# Designing a minibinder for an XRE family regulator

How can a small protein grip a surface where greasy side chains lie among charged ones? It must cover the leucines and isoleucine while leaving the neighboring lysines, arginines and glutamate with water or a polar partner. That is the problem posed by the N-terminal region of this XRE family transcriptional regulator from Paenibacillus.

Target sequence: MDLHPGEIMKLCRIRKKLSQEKLAIDINEIYLAQLTYQMQISRIEAGIEEPNEQLKSAIERALGRLIWTQNNKEA

Starting binder, 88 residues: QSEEEAREEAVAFFYRMGLTDEDIQELKEELGGDTEVLYDQMMLIASTFERVKKGELSLEGYIELLEQLLTPDQLKKFKKKVIEELSQ

This is the structural model for those sequences.
């Protein structure tokens, strides 16, 4: 599957039935910090913004899937 | 393009692919009744089809995506139309 990381992120979020705003809230609650917000999620999913390493890990934890650290699906 | 226009285009795309209002309502119910998540799903499916048409995403990759998001009956309808449109 040739999806970009943002598309994979969006797919995973949709399968968990989460809006962009709810995902941002879930991340911020898990990390007890304002790591992200709805519009940043939107830009990441659209491929407009590259998340930093902390946010990548936070997104993967919240969604329960490796997206930027997949060992077998690179390229 | 506004978010409203993108949503309208995604709905029109679903109708073009042979899905009915009942199919869309079924998808909405599977997503817990969340209209925003429904539109996000519909827009993802529509936008990735455009990448298939541009040669940026394989047909096989697109079908794998559809399998994760559509019921078997909806997938059957979608695949038929996808193949027809790609053959021009």
């Amino acid at each position: 599957m040739d999806l970009h990381p943002g598309e994979i992120m969006k797919l995973c979020r949709i399968r968990k039935k989460l809006s962009q705003e709810k995902l941002a809230i879930d991340i911020n609650e898990i990390y007890l910090a304002q790591l992200t917000y709805q519009m940043q999620i939107s830009r990441i999913e659209a491929g407009i913004e590259e998340p930093n390493e902390q946010l990548k890990s936070a997104i993967e934890r919240a969604l329960g899937r490796l997206i930027w650290t997949q060992n077998n699906k690179e390229a | 393009q506004s978010e409203e226009e993108a949503r309208e285009e995604a709905v029109a795309f679903f109708y073009r692919m042979g899905l009915t209002d009942e199919d869309i309502q079924e998808l909405k119910e599977e997503l817990g009744g969340d209209t925003e998540v429904l539109y996000d799903q519909m827009m993802l499916i529509a936008s990735t089809f455009e990448r298939v048409k541009k040669g940026e995403l394989s047909l096989e990759g697109y079908i794998e995506l559809l399998e994760q998001l559509l019921t078997p009956d909806q997938l059957k309808k979608f695949k038929k139309k996808v193949i027809e449109e790609l053959s021009q």

All structures and outcomes here are computed, and none has been checked by experiment. Every mutation is in the binder, and each mutant is compared with the reference, the best design so far. The starting binder is the first reference.

## 1. D40→E + T48→N

How does a binder differing only by D40→E + T48→N compare in affinity?

Prediction: Much lower affinity. In the reference, D40 of helix 3 forms a salt bridge with target R13 and rests against K10 and I14, while T48 meets target E7. The mutant has no reliable bound structure. Glutamate keeps the charge but reaches farther, and asparagine lacks threonine's methyl group, so either could spoil the fit.

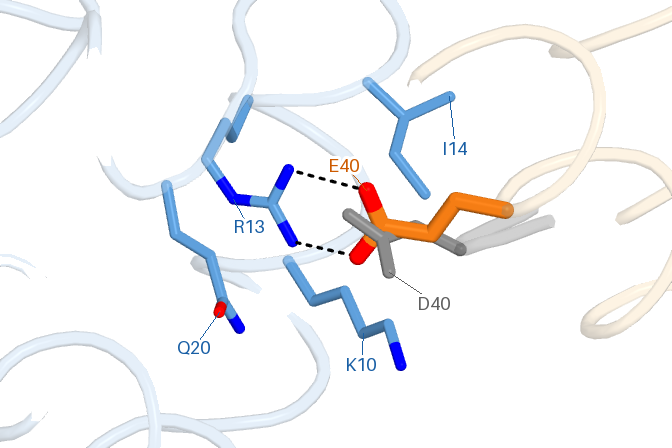
D40→E beside target K10, R13 and I14, with the old side chain gray, the new one orange and target residues blue. Dashes in these pictures mark polar contacts in a single prediction; the description keeps to bonds found in a majority of the models.

## 2. R51→Q + S58→N + Q68→F

Does this mutant gain or lose affinity?

Prediction: It loses a great deal, and its position on the target becomes uncertain. R51 in helix 3 normally pairs with target E7 and hydrogen-bonds to H4, Q68 in helix 4 hydrogen-bonds to target R15, and loop residue S58 grazes target D2. Glutamine cannot supply the positive charge, nor phenylalanine the hydrogen bond.

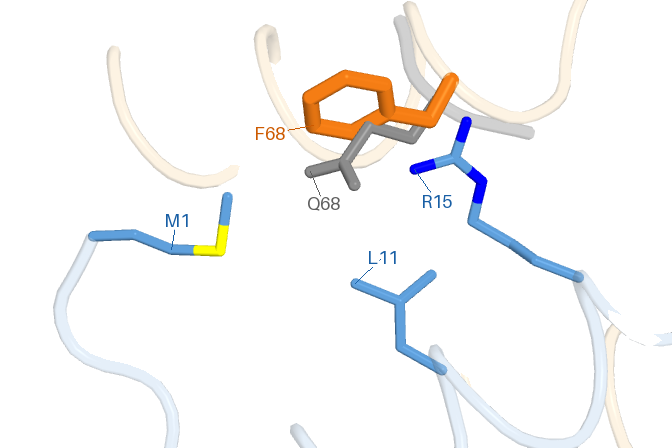
Q68→F near target L11 and R15, laid onto the reference pose.

## 3. L44→I + L57→V

What do these mutations do to binding?

Prediction: They severely impair it, leaving no dependable pose. L44 in helix 3 nestles among target E7, K10, L11 and I14, and loop residue L57 covers target D2 and L3. Both replacements are hydrophobic but branch closer to the backbone, suggesting that shape matters at one or both sites.

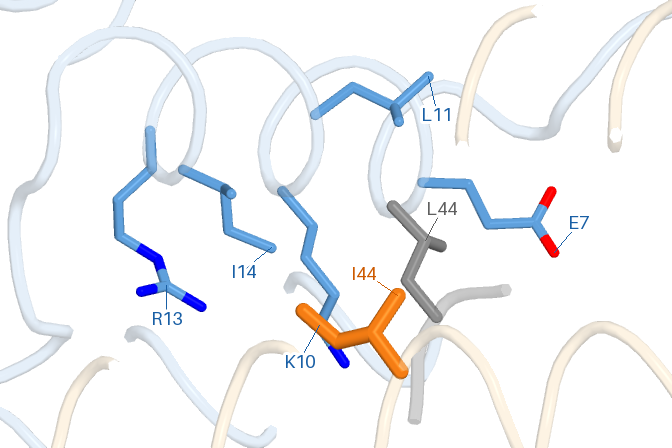
L44→I among target E7, K10, L11 and I14.

## 4. L31→D + L69→W

Should we worry about these mutations?

Prediction: Yes, binding worsens sharply and no convincing complex emerges. L31 in helix 2 only skims target I14 and K17, while L69 in helix 4 lies against target L11. Aspartate may disturb the binder's own packing, or tryptophan may be too bulky.

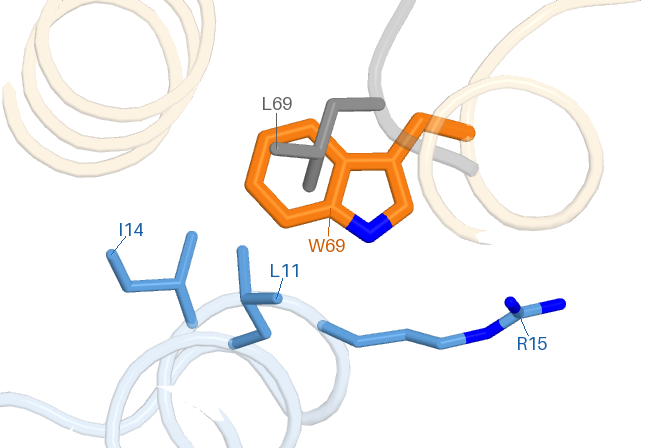
L69→W near target L11, I14 and R15.

## 5. L44→M + E56→Q + L69→F

What follows for binding from these mutations?

Prediction: It becomes far weaker, with no trustworthy pose. Both original leucines contact target L11, whereas loop residue E56 hardly reaches target D2. A flexible methionine and a flat ring may fit that patch less well than leucines.

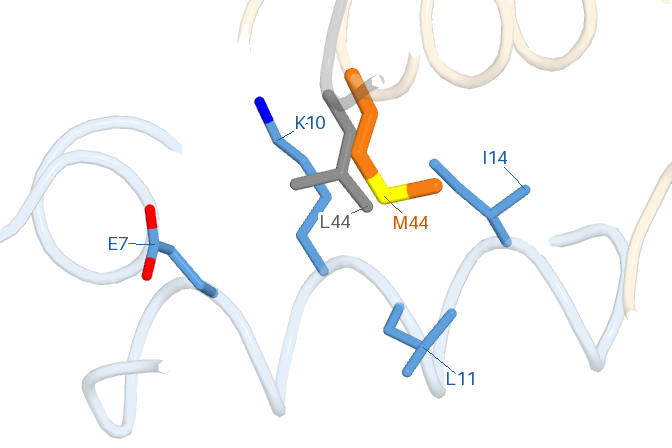
L44→M among target E7, K10, L11 and I14.

## 6. R51→Q + L65→I

How does affinity compare with these substitutions in place?

Prediction: It is much lower, and the binder cannot be placed confidently. Glutamine again removes the charge facing target E7, while isoleucine reshapes a helix 4 side chain that touches target L11. Both R51→Q mutants fare badly, though neither isolates that mutation.

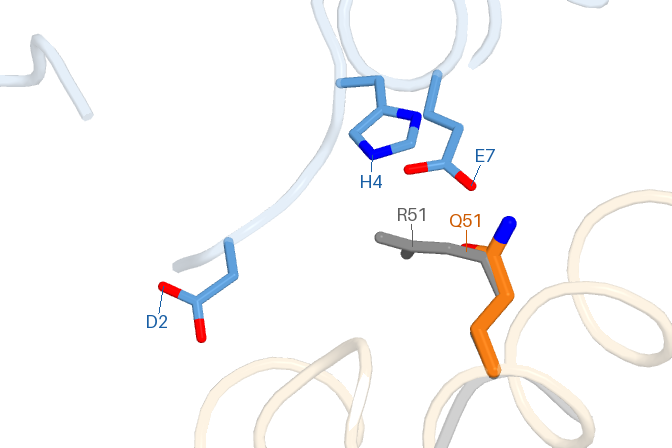
R51→Q near target D2, H4 and E7, laid onto the reference pose.

## 7. L44→V + R51→N

Is affinity gained or lost here?

Prediction: Much is lost, along with any reliable pose. Both side chains shorten. Valine probably falls short of target L11 and I14, and neutral asparagine cannot reproduce arginine's salt bridge to target E7.

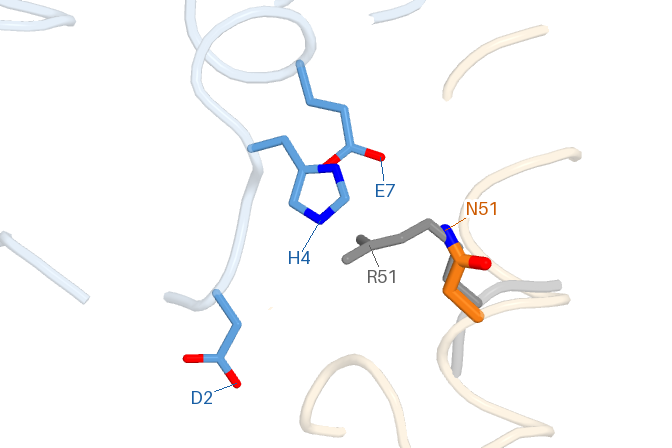
R51→N near target D2, H4 and E7, laid onto the reference pose.

## 8. G32→W + L44→S + G61→F

How do these mutations affect binding?

Prediction: They impair it greatly, and the complex is poorly defined. Small, polar serine offers little cover for target L11 and I14. Large rings may also crowd the places held by loop residue G32, which brushes target K17, and G61 in helix 4, which has no lasting target contact.

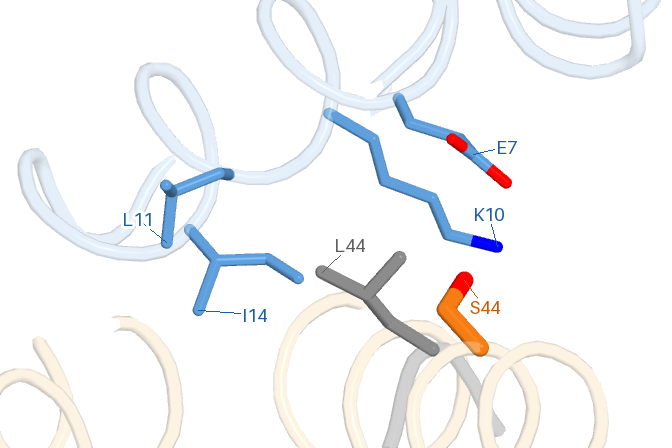
L44→S among target E7, K10, L11 and I14, laid onto the reference pose.

## 9. E30→R + Q68→W

Is this pair cause for concern?

Prediction: Yes, binding worsens greatly. In helix 2, R30 keeps the backbone hydrogen bond to target K17 but brings positive charge near that lysine. W68 still lies against target L11 and R15, but loses the hydrogen bond to R15. Charge repulsion or the bulky ring could be responsible.

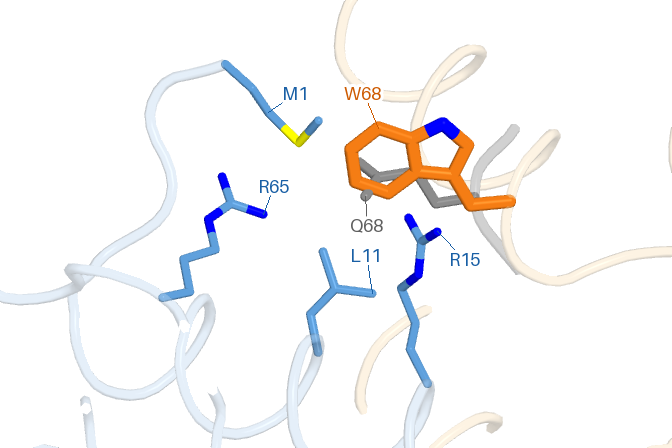
Q68→W near target L11 and R15.

## 10. L44→M + E64→Q

What consequence does this pair have for binding?

Prediction: It becomes weaker. M44 retains target E7, K10 and L11 but loses I14, while Q64 in helix 4 newly grazes target M1. Binder D40 also loses contact with target K10, and binder R51 with target H4. Methionine may shift how helix 3 sits, although E64→Q could contribute.

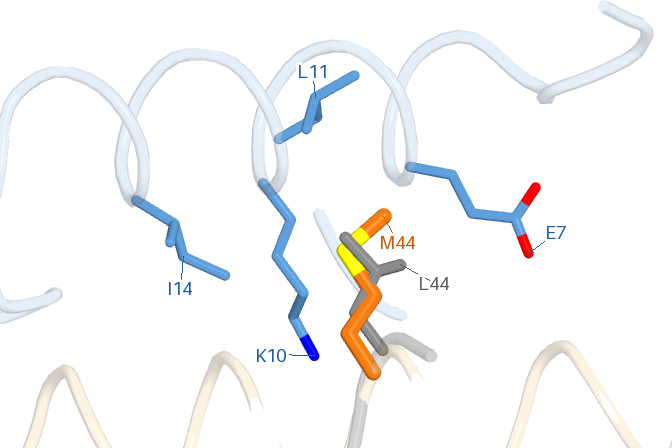
L44→M among target E7, K10, L11 and I14.

## 11. D34→R + L57→P

How does this mutant's affinity compare with the reference's?

Prediction: It is far lower, with no credible pose. Loop residue D34 forms a salt bridge with target K22, which arginine would tend to repel. Proline constrains the other loop and removes the leucine covering target D2 and L3.

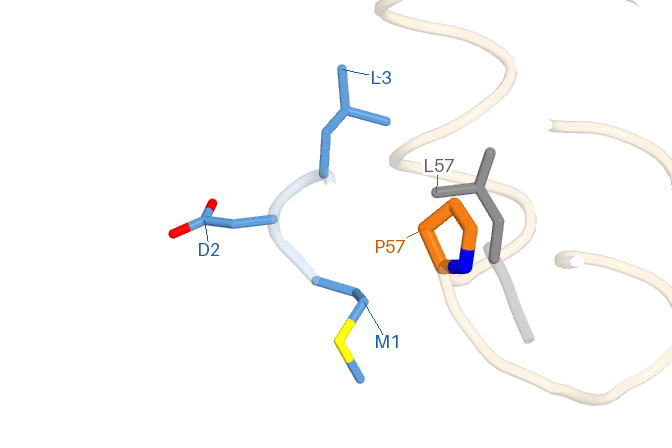
L57→P near target M1, D2 and L3.

## 12. G61→A + L65→M

Does this pair raise or lower affinity?

Prediction: It raises affinity. A61 lightly touches target M1 and D2, where glycine made no steady contact. M65 keeps target L11 and also reaches L3. Better hydrophobic coverage may help, as may alanine's preference for helices. This mutant becomes the reference.

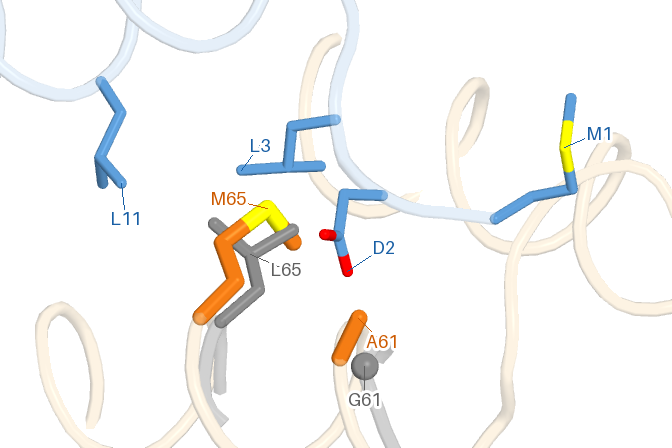
G61→A + L65→M near target M1, D2, L3 and L11.

## 13. L44→R + A61→D

What happens to binding with these mutations?

Prediction: It is severely impaired, and no clear pose remains. Arginine puts a charge where leucine covers target L11 and I14, close to positive K10. Aspartate replaces an alanine beside negative target D2. Either placement looks unfavorable.

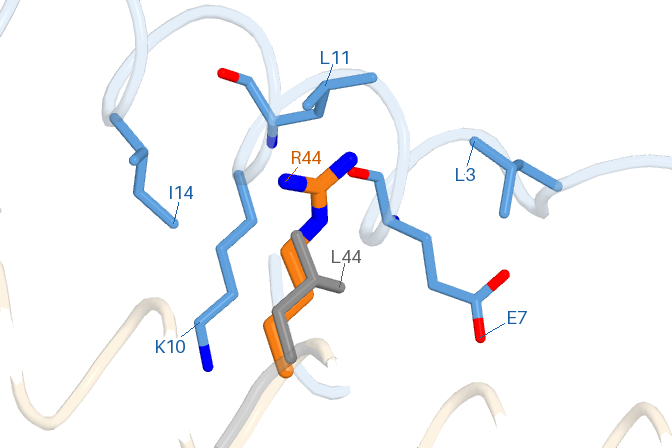
L44→R among target E7, K10, L11 and I14, laid onto the reference pose.

## 14. R51→K + L57→S

Need we worry about this combination?

Prediction: Yes, binding is much worse and the pose uncertain. In the current reference, R51 pairs with target E7 and hydrogen-bonds to H4 and the D2 backbone. Lysine keeps the charge but lacks arginine's broad hydrogen-bonding tip, while serine gives up leucine's cover of target L3.

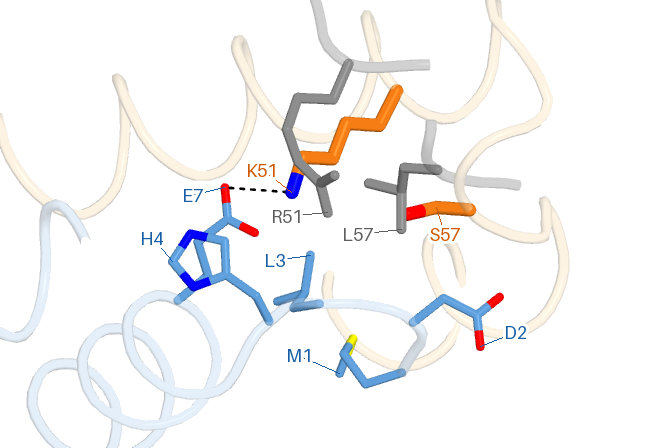
R51→K + L57→S near target D2, L3, H4 and E7.

## 15. L27→I + E30→A + M65→L

What effect does this set have on binding?

Prediction: Binding is roughly unchanged. Position 27 in helix 2 stays clear of the target, and A30 keeps the backbone hydrogen bond to target K17. L65 holds target L11 but loses L3, so methionine's extra reach seems dispensable, unless the other mutations compensate. The reference stays, keeping M65.

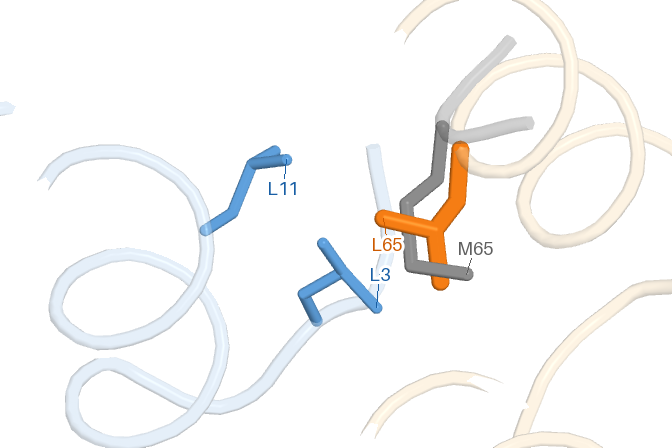
M65→L near target L3 and L11.

## 16. M43→D + E56→Q + A61→V

How does affinity compare when these mutations are added?

Prediction: It is higher. In helix 3, D43 forms a salt bridge with target K10 where methionine had no steady contact, although binder D40 loses touch with that lysine. V61 trades glancing contacts with target M1 and D2 for packing against L3. Q56, like E56, merely brushes target M1. The salt bridge and new packing are both plausible contributors, and all three mutations are kept.

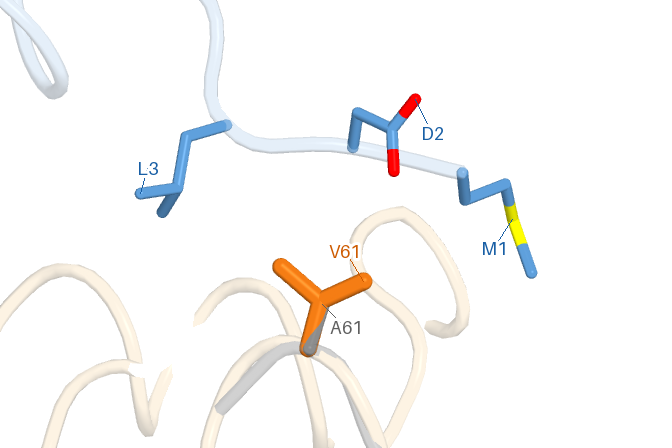
A61→V near target M1, D2 and L3.

## What this target wants from a binder

Mutant 16 is the best design overall, with a confidently modelled interface and better predicted binding than the start. It carries M43→D + E56→Q + G61→V + L65→M.

Final binder: QSEEEAREEAVAFFYRMGLTDEDIQELKEELGGDTEVLYDQMDLIASTFERVKKGQLSLEVYIEMLEQLLTPDQLKKFKKKVIEELSQ

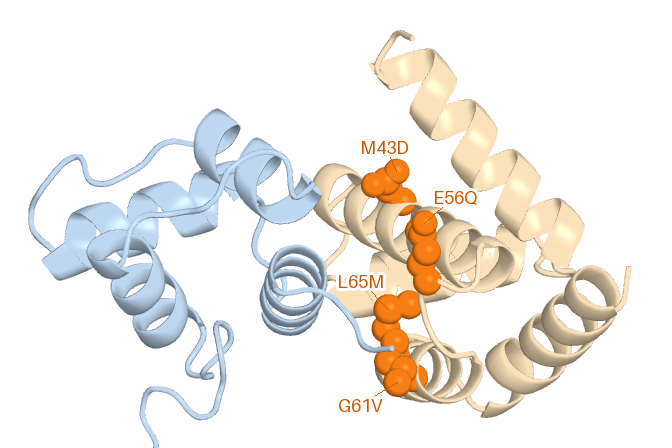
The final complex, with the target pale blue, the binder pale orange and the side chains that differ from the start as orange spheres.

Because mutations always come in groups, preferences at single positions are inferences. The predictions favor a hydrophobic center: binder L44 against target L11 and I14, V37 against I14 and L18, and L69 against L11. Binder L57 and V61 cover target L3, with methionine, or apparently leucine, at position 65.

Around that center, they favor complementary charges: binder D40 for target R13, D43 for K10, and R51 for E7. Binder Q41, T48 and Q68 rest against target I14, E7 and R15, respectively. Binder E30 and S58 hydrogen-bond through their backbones to target K17 and M1.

The predictions argue against replacing binder L44, R51 or L57, even with similar residues, since every mutant that does so fares worse. They also discourage aromatic rings at binder positions 68 and 69, and charges placed next to like charges on the target.